Scientist: The target is the PCRF domain-containing protein from Chloroflexota.
Target sequence: MSSDDMLDQVQHYRSIVATYEQLRQEINKLLMKYGGGTENMPAEDLQRYRKLAHERDEIASEMRWLEQQLLDDDNEV
Starting binder, a minibinder: SLIEEIKEALKSGDKSKIREVIEKLEKAVEKAEKNGASENEIRALKFSIIILRAMIPYGDNEENKKKLAKLFDEVIELLKQ

The two are predicted to dock like this:
Amino acid sequence: MSSDDMLDQVQHYRSIVATYEQLRQEINKLLMKYGGGTENMPAEDLQRYRKLAHERDEIASEMRWLEQQLLDDDNEV
Amino acid sequence: SLIEEIKEALKSGDKSKIREVIEKLEKAVEKAEKNGASENEIRALKFSIIILRAMIPYGDNEENKKKLAKLFDEVIELLKQ
């Protein structure tokens, strides 16, 4: 089970890295529109920024979890 | 370079060489963390370990070997963006 799942988990990791980079690029685009920060953002864009940042943080947590699983020398129970 | 060592290990499928490069990468991760390297640099080093570890049980199959090499290239390119 753990050995057969490793290739699937590596493929899944590739997909979540892609999602993370997409979210990071969308956040950067929004920040650059307002000079690199949030202090000049209208309320609508600030709400969108906060949603994107939350989604990025959730994906980052999943990415770290997969990294820990895949870097564990002993995945057998 | 470490990247060239990774690529040579992936091409050869030599498990002794793969384990040697994994050890170098583990030390590189520790050094990168202590020196405050970027998240993507550390992530690239960690993913290199993950790919090389997967080569040990799966690398004897040529399709799996090619799949792992492709996944390595794809993730490294994503992390450069």
Every structure and every binding effect discussed here is computed, not measured.

Scientist: The first mutant is R43K + K67E + L78K. What do the old residues do?

Colleague: Arg43, on the binder's helix 3, packs on the target's Tyr13 and Met63 and forms a salt bridge with its Glu67. On helix 4, Lys67 only grazes the target's Gln11, while Leu78 packs on its Val17 and Ala18. The mutant is predicted to bind much more weakly than the starting design, which remains the baseline. The model finds no dependable placement for it, so there are no new contacts to read. One plausible factor is the charge L78K puts beside greasy Val17 and Ala18, but the three changes can't be separated here.

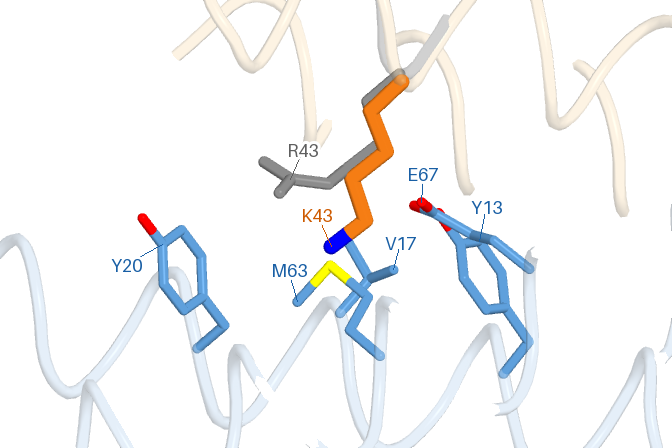
Close-up of R43K, laid onto the earlier design's pose, with the old side chain gray, the new one orange and the target's Tyr13, Val17, Tyr20, Met63 and Glu67 blue. The close-ups each come from a single predicted structure, whose polar contacts are dashed; some don't hold up in repeat predictions, and the text doesn't count them.

Scientist: What about I51Q + L71W + L79F, on the same baseline?

Colleague: Ile51, on helix 3, lies at the margin of the target's Val10. On helix 4, Leu71 packs on the target's Gln11 and Arg14, and Leu79 on its Val17. This mutant, too, is expected to bind much more weakly, and the baseline is unchanged. Again the predicted placement is too uncertain to give contacts. The polar glutamine and the bulky tryptophan are both possible culprits, but the combination doesn't say which matters.

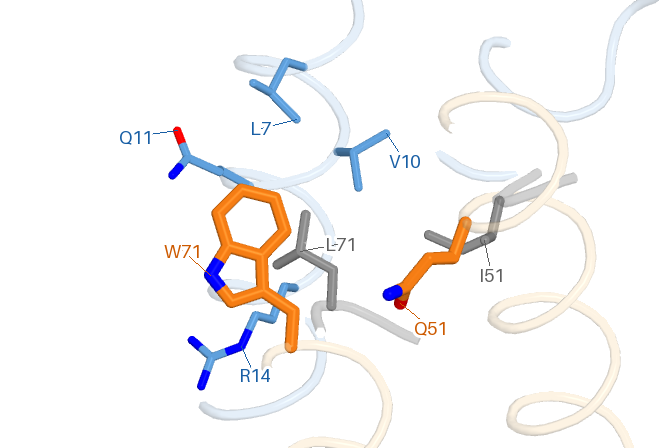
Close-up of L71W and I51Q, with the target's Leu7, Val10, Gln11 and Arg14.

Scientist: Take L79F alone, then. Leu79 packs on the target's Val17 near the end of helix 4. Does phenylalanine change much?

Colleague: Predicted binding is about the same, so the baseline keeps Leu79. Phe79 still packs on Val17, probably because one greasy side chain replaces another. Around it, the binder's Phe47 trades the target's Val10 for Arg14 and Val17, and Arg43 also reaches Val17. Val75 lets go of the target's Arg14, and Gln81 loses its backbone hydrogen bond to Arg24.

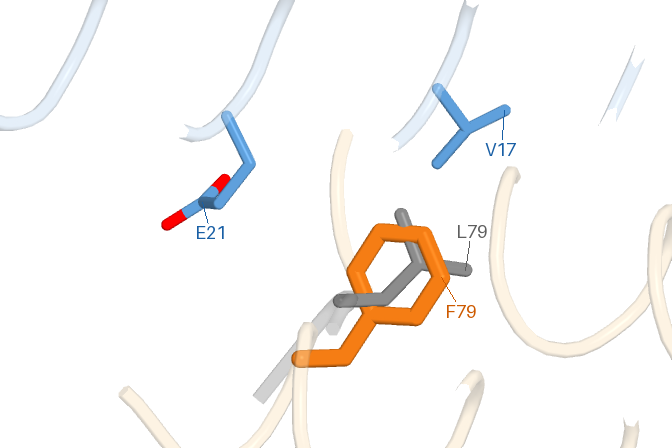
Close-up of L79F, with the target's Val17 and Glu21.

Scientist: And R43K by itself? The arginine packs on the target's Tyr13 and Met63 and pairs with Glu67.

Colleague: This change is expected to hurt, so Arg43 stays. Lys43 packs on the target's Tyr20 and Met63, but loses Tyr13 and the salt bridge with Glu67. The binder's Lys46 picks up that salt bridge, while Asn40 loses its hydrogen bond to the target's Glu21. Charge is conserved, so the likely shortfall is lysine's lack of arginine's broad, flat end group.

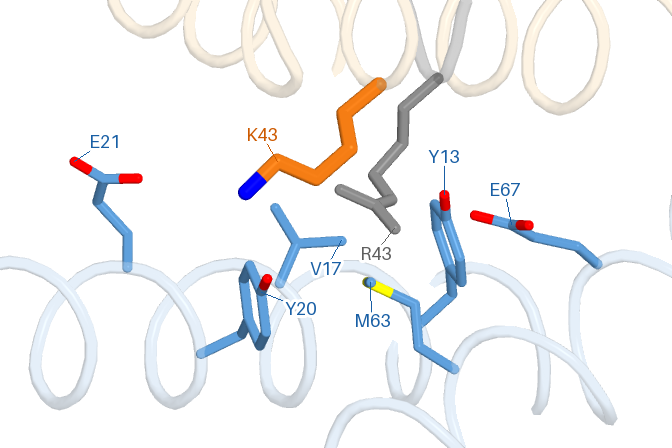
Close-up of R43K, with the target's Tyr13, Val17, Tyr20, Glu21, Met63 and Glu67.

Scientist: Next is F47Y. Where does Phe47 sit?

Colleague: It is in the middle of helix 3, packed on the target's Val10 and Tyr13. With tyrosine there, the mutant is predicted to bind more weakly, and the baseline holds. Tyr47 keeps Tyr13 but loses Val10, which the binder's Ile50 now touches instead. Leu78 also loses the target's Val17, and Asn40 its hydrogen bond to Glu21. The added hydroxyl is probably a poor match for a greasy neighbor such as Val10.

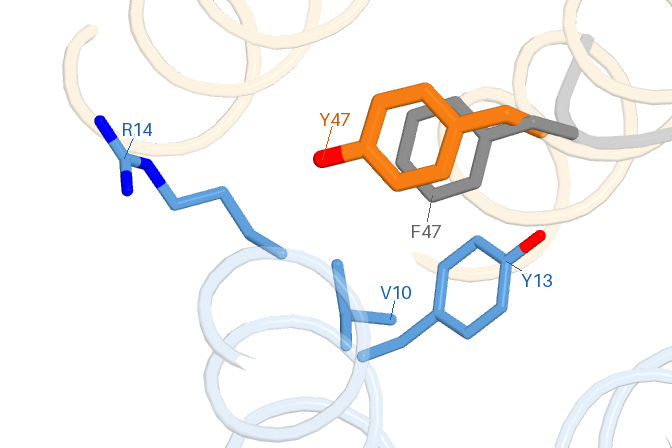
Close-up of F47Y, with the target's Val10, Tyr13 and Arg14.

Scientist: Suppose the residue stays greasy but loses its ring: F47I, against the same contacts with the target's Val10 and Tyr13.

Colleague: That mutant is also expected to bind more weakly than the baseline, which keeps Phe47. Ile47 still packs on Tyr13 but not on Val10. There are gains nearby: the binder's Lys46 forms a salt bridge with the target's Glu67, Arg43 packs on Val17, and Ile50 on Tyr13. They don't appear to make up the difference. A smaller side chain without an aromatic ring likely fills this spot less well.

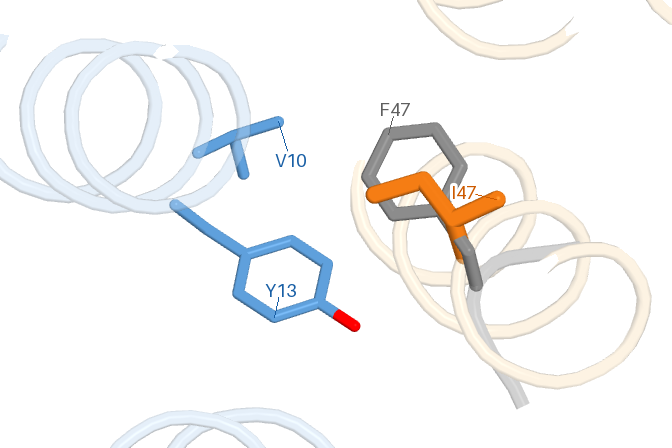
Close-up of F47I, with the target's Val10 and Tyr13.

Scientist: Now K67R, on helix 4, where the lysine is only at the fringe of the target's Gln11.

Colleague: No real difference is predicted, and the baseline keeps Lys67. Arg67 does form a hydrogen bond with Gln11, and the binder's Asn64 now packs on the target's Leu7. Against that, Tyr58 loses its hydrogen bond to the backbone of the target's Ser3. The positive charge is the same either way, and the new bond may simply be offset by the lost one.

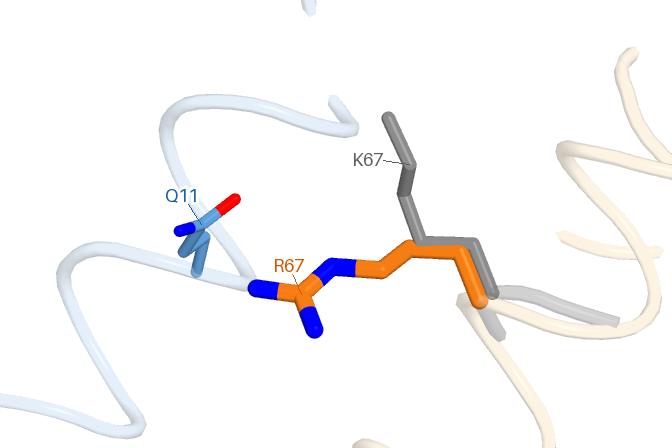
Close-up of K67R, with the target's Gln11.

Scientist: Back to Leu79 and its packing on the target's Val17. What does L79V do?

Colleague: It is predicted to bind about as well as the baseline, which again stays put. Val79 has no lasting contact with the target. The binder's Arg43 moves onto Val17 and Tyr20 and gives up Glu67, whose salt bridge passes to Lys46. Asn40 loses Glu21, and Phe47 loses Val10. The shorter side chain probably can't hold Val17, yet that contact seems to contribute little here.

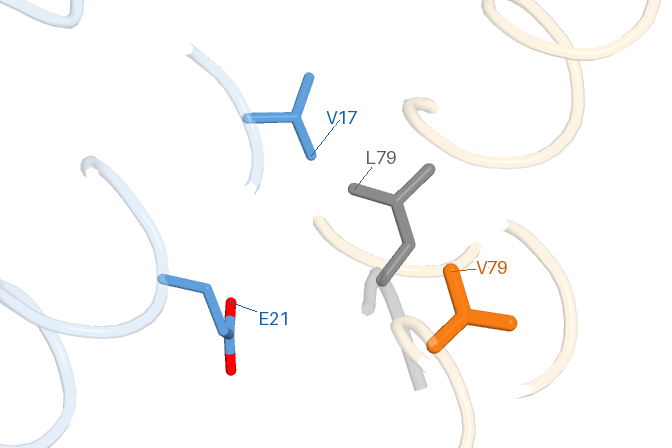
Close-up of L79V, with the target's Val17 and Glu21.

Scientist: Then a polar test at the same place, L79Q, again replacing the leucine that packs on Val17.

Colleague: Once more, predicted binding is roughly level, and the baseline doesn't change. Gln79 has no steady contact with the target either. The binder's Arg43 gains Val17, and Ile50 takes over Val10 from Phe47, which shifts to Arg14. Asn40 loses its bond to Glu21, and Val75 its packing on Arg14. A polar residue is tolerated, presumably because little depends on this side chain in this baseline.

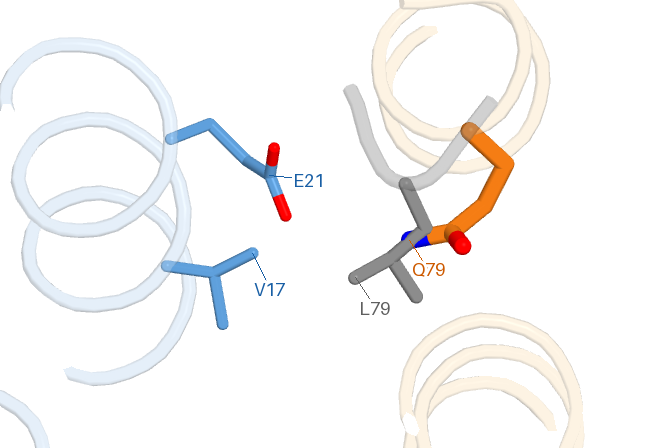
Close-up of L79Q, with the target's Val17 and Glu21.

Scientist: One residue earlier, L78T. Leu78 packs on the target's Val17 and Ala18.

Colleague: Here the change is expected to hurt, and Leu78 remains in the baseline. Thr78 has no steady contact with the target. The binder's Lys46 does gain a salt bridge with Glu67, but Asn40 loses Glu21 and Val75 loses Arg14. Threonine is smaller and more polar than leucine, so it likely can't replace the greasy packing on Val17 and Ala18.

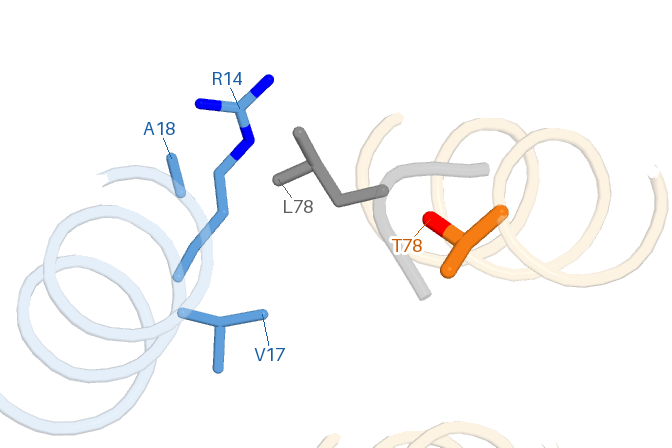
Close-up of L78T, with the target's Arg14, Val17 and Ala18.

Scientist: And L78P, at the same Val17 and Ala18 contact?

Colleague: Weaker binding is predicted for this mutant as well, so the baseline stands. Pro78 doesn't hold on to the target. Elsewhere, the binder's Lys46 pairs with Glu67 and Arg43 packs on Val17, but Asn40 loses Glu21, Val75 loses Arg14, and Gln81 loses its backbone hydrogen bond to Arg24. Proline is smaller than leucine and tends to disrupt a helix, either of which could cost the packing.

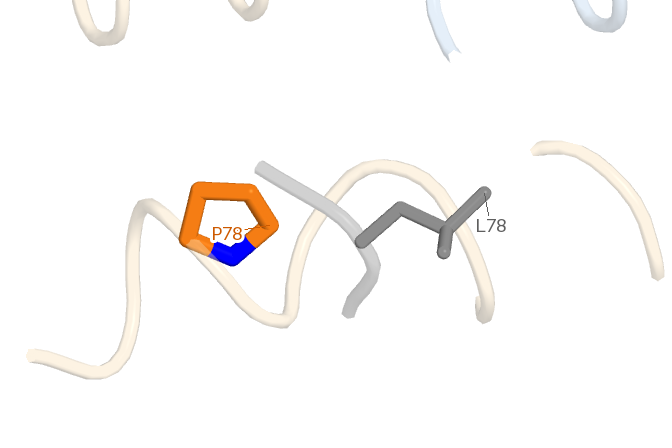
Close-up of L78P, with the old binder laid onto the new pose and no target residue near enough to be drawn.

Scientist: Now P57K, toward the end of helix 3. Does Pro57 touch anything?

Colleague: Nothing steady on the target. The mutant is predicted to bind more tightly, so P57K is carried forward and becomes part of the baseline. Lys57 forms a hydrogen bond with the target's Asn75, and the binder's Leu71 now also packs on Val10. There is a price: Tyr58 loses its hydrogen bonds to the backbone of the target's Ser3 and Asp4, and its packing on Leu7. The likely benefit is a long, polar side chain that can reach Asn75.

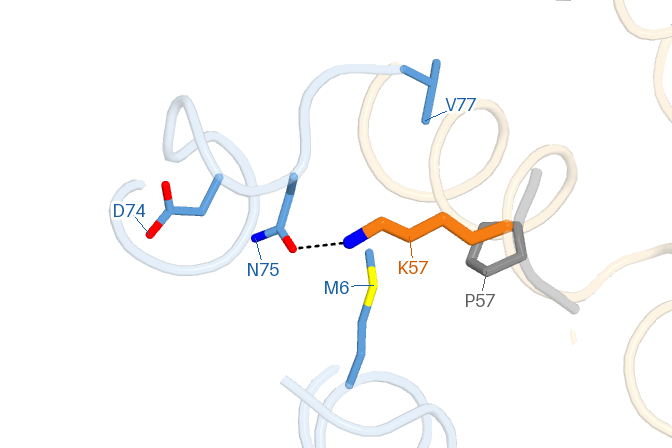
Close-up of P57K, with the target's Met6, Asp74, Asn75 and Val77.

Scientist: On that new baseline, K46R. The lysine sits on helix 3 and packs on the target's Leu71.

Colleague: This change is expected to help, and it joins P57K in the baseline. Arg46 keeps the packing on Leu71 and adds a salt bridge with the target's Glu67 and a hydrogen bond to its Gln68. The binder's Arg43 also packs on Tyr20. Arginine has more hydrogen-bonding groups than lysine, which probably lets it serve Glu67 and Gln68 together.

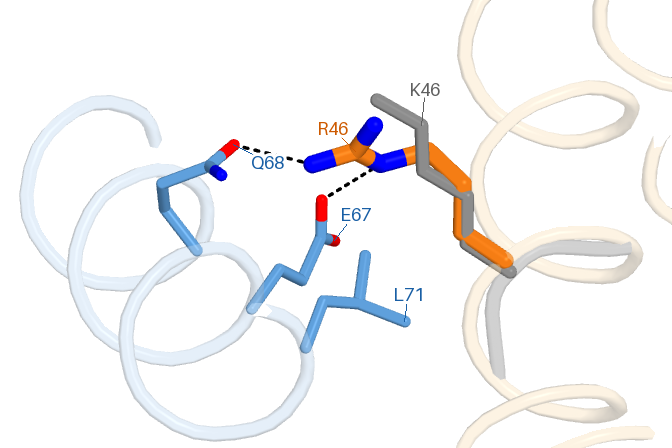
Close-up of K46R, with the target's Glu67, Gln68 and Leu71.

Scientist: The next mutant is A37G + L71I + E74A. What are those three doing in the current baseline?

Colleague: Ala37 is in a loop and has no steady contact with the target. On helix 4, Leu71 packs on the target's Val10, Gln11 and Arg14, and Glu74 both packs on Arg14 and forms a salt bridge with it. The mutant is predicted to bind more tightly, and all three changes are carried forward. Yet Gly37 touches nothing, Ile71 keeps only Val10, and Ala74 packs on Arg14 without the salt bridge. Elsewhere, the binder's Glu33 gains a salt bridge with Arg64 and Arg43 a hydrogen bond to Tyr20, though Arg46 now lies near the like-charged Arg64. The contacts don't fully explain the gain, and no single change can claim it.

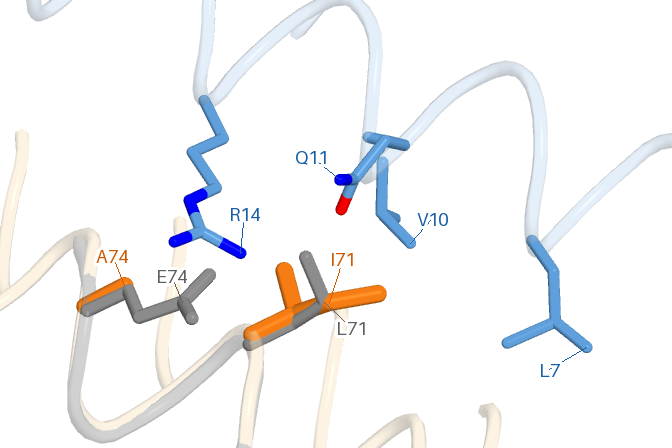
Close-up of L71I and E74A, with the target's Leu7, Val10, Gln11 and Arg14.

Scientist: With those in place, L79I. Leu79 still packs on the target's Val17.

Colleague: Weaker binding is predicted this time, and the baseline keeps Leu79. Ile79 has only marginal contact with Val17. The binder's Arg43 regains Glu67 but loses its hydrogen bond to Tyr20, Glu33 loses Arg64, and Asn40 loses Glu21. Those lost polar contacts may matter, but it is unclear why isoleucine disturbs them. Valine and glutamine made little difference here in the earlier baseline.

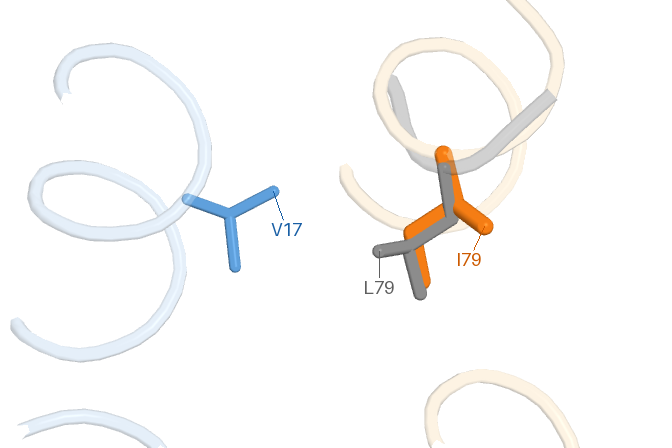
Close-up of L79I, with the target's Val17.

Scientist: Then F47T + L68V + V75E. What is at stake?

Colleague: Phe47 packs on the target's Val10 and Tyr13, Leu68 on its Leu7, and Val75 on its Tyr13 and Arg14. The mutant is expected to bind much more weakly, so none of the three is kept. The binder shifts on the target. Thr47 packs on Arg14 instead, Val68 keeps Leu7, and Glu75 forms a salt bridge with Arg14. The binder's Glu39 gains Tyr20 and Arg24, but Glu33 loses Arg64 and Arg43 loses its bond to Tyr20. Small, polar threonine is a likely weak point in place of phenylalanine, though the combination leaves that unproven.

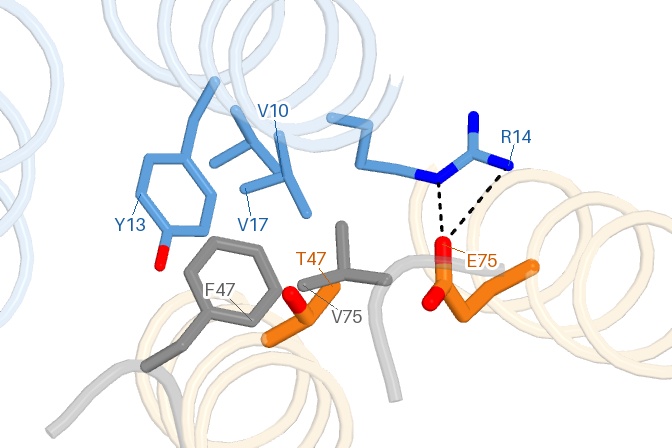
Close-up of F47T and V75E, with the target's Val10, Tyr13, Arg14 and Val17.

Scientist: Which design is best overall?

Colleague: The one carrying P57K + K46R + A37G + L71I + E74A, predicted to bind much more tightly than the starting design.
Final binder: SLIEEIKEALKSGDKSKIREVIEKLEKAVEKAEKNGGSENEIRALRFSIIILRAMIKYGDNEENKKKLAKIFDAVIELLKQ

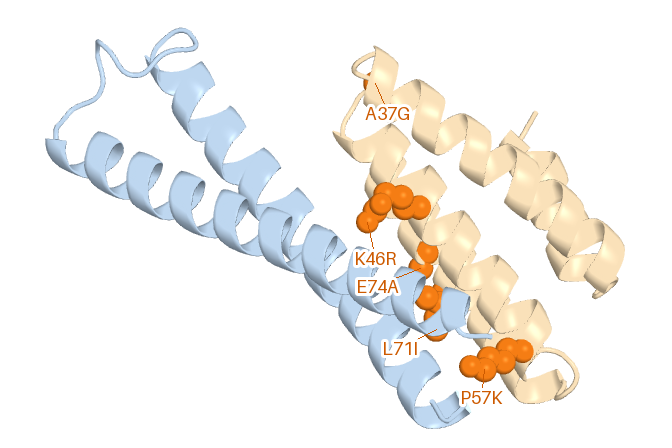
The whole final complex, with the target pale blue, the binder pale orange and the side chains that differ from the start shown as orange spheres.

Scientist: So what does this target want from a binder?

Colleague: The predictions favor a greasy core with well-placed charge beside it. On helix 3, position 47 wants phenylalanine against the target's Val10 and Tyr13; tyrosine and isoleucine are both predicted to be weaker. On helix 4, position 78 wants leucine against Val17 and Ala18, and threonine and proline both fall short.

Scientist: And the charged positions?

Colleague: Arginine is favored at 43, near the target's Tyr20 and Met63, and at 46, where it can meet Glu67 and Gln68 while packing on Leu71. Lysine is predicted to be weaker at both. At 57, lysine is favored over proline; it first reaches Asn75, and in the final model packs on Val77. At 67, lysine and arginine look interchangeable.

Scientist: Where should a designer be careful?

Colleague: Avoid trading the greasy side chains at 47 and 78 for smaller or more polar ones. Position 79 is more forgiving, but leucine is the safe choice, since isoleucine is predicted to hurt in the later baseline. Gly37, Ile71 and Ala74 are supported only as a set. The harm predicted for the mutants with I51Q, L71W, K67E or V75E can't be pinned on any one of those changes.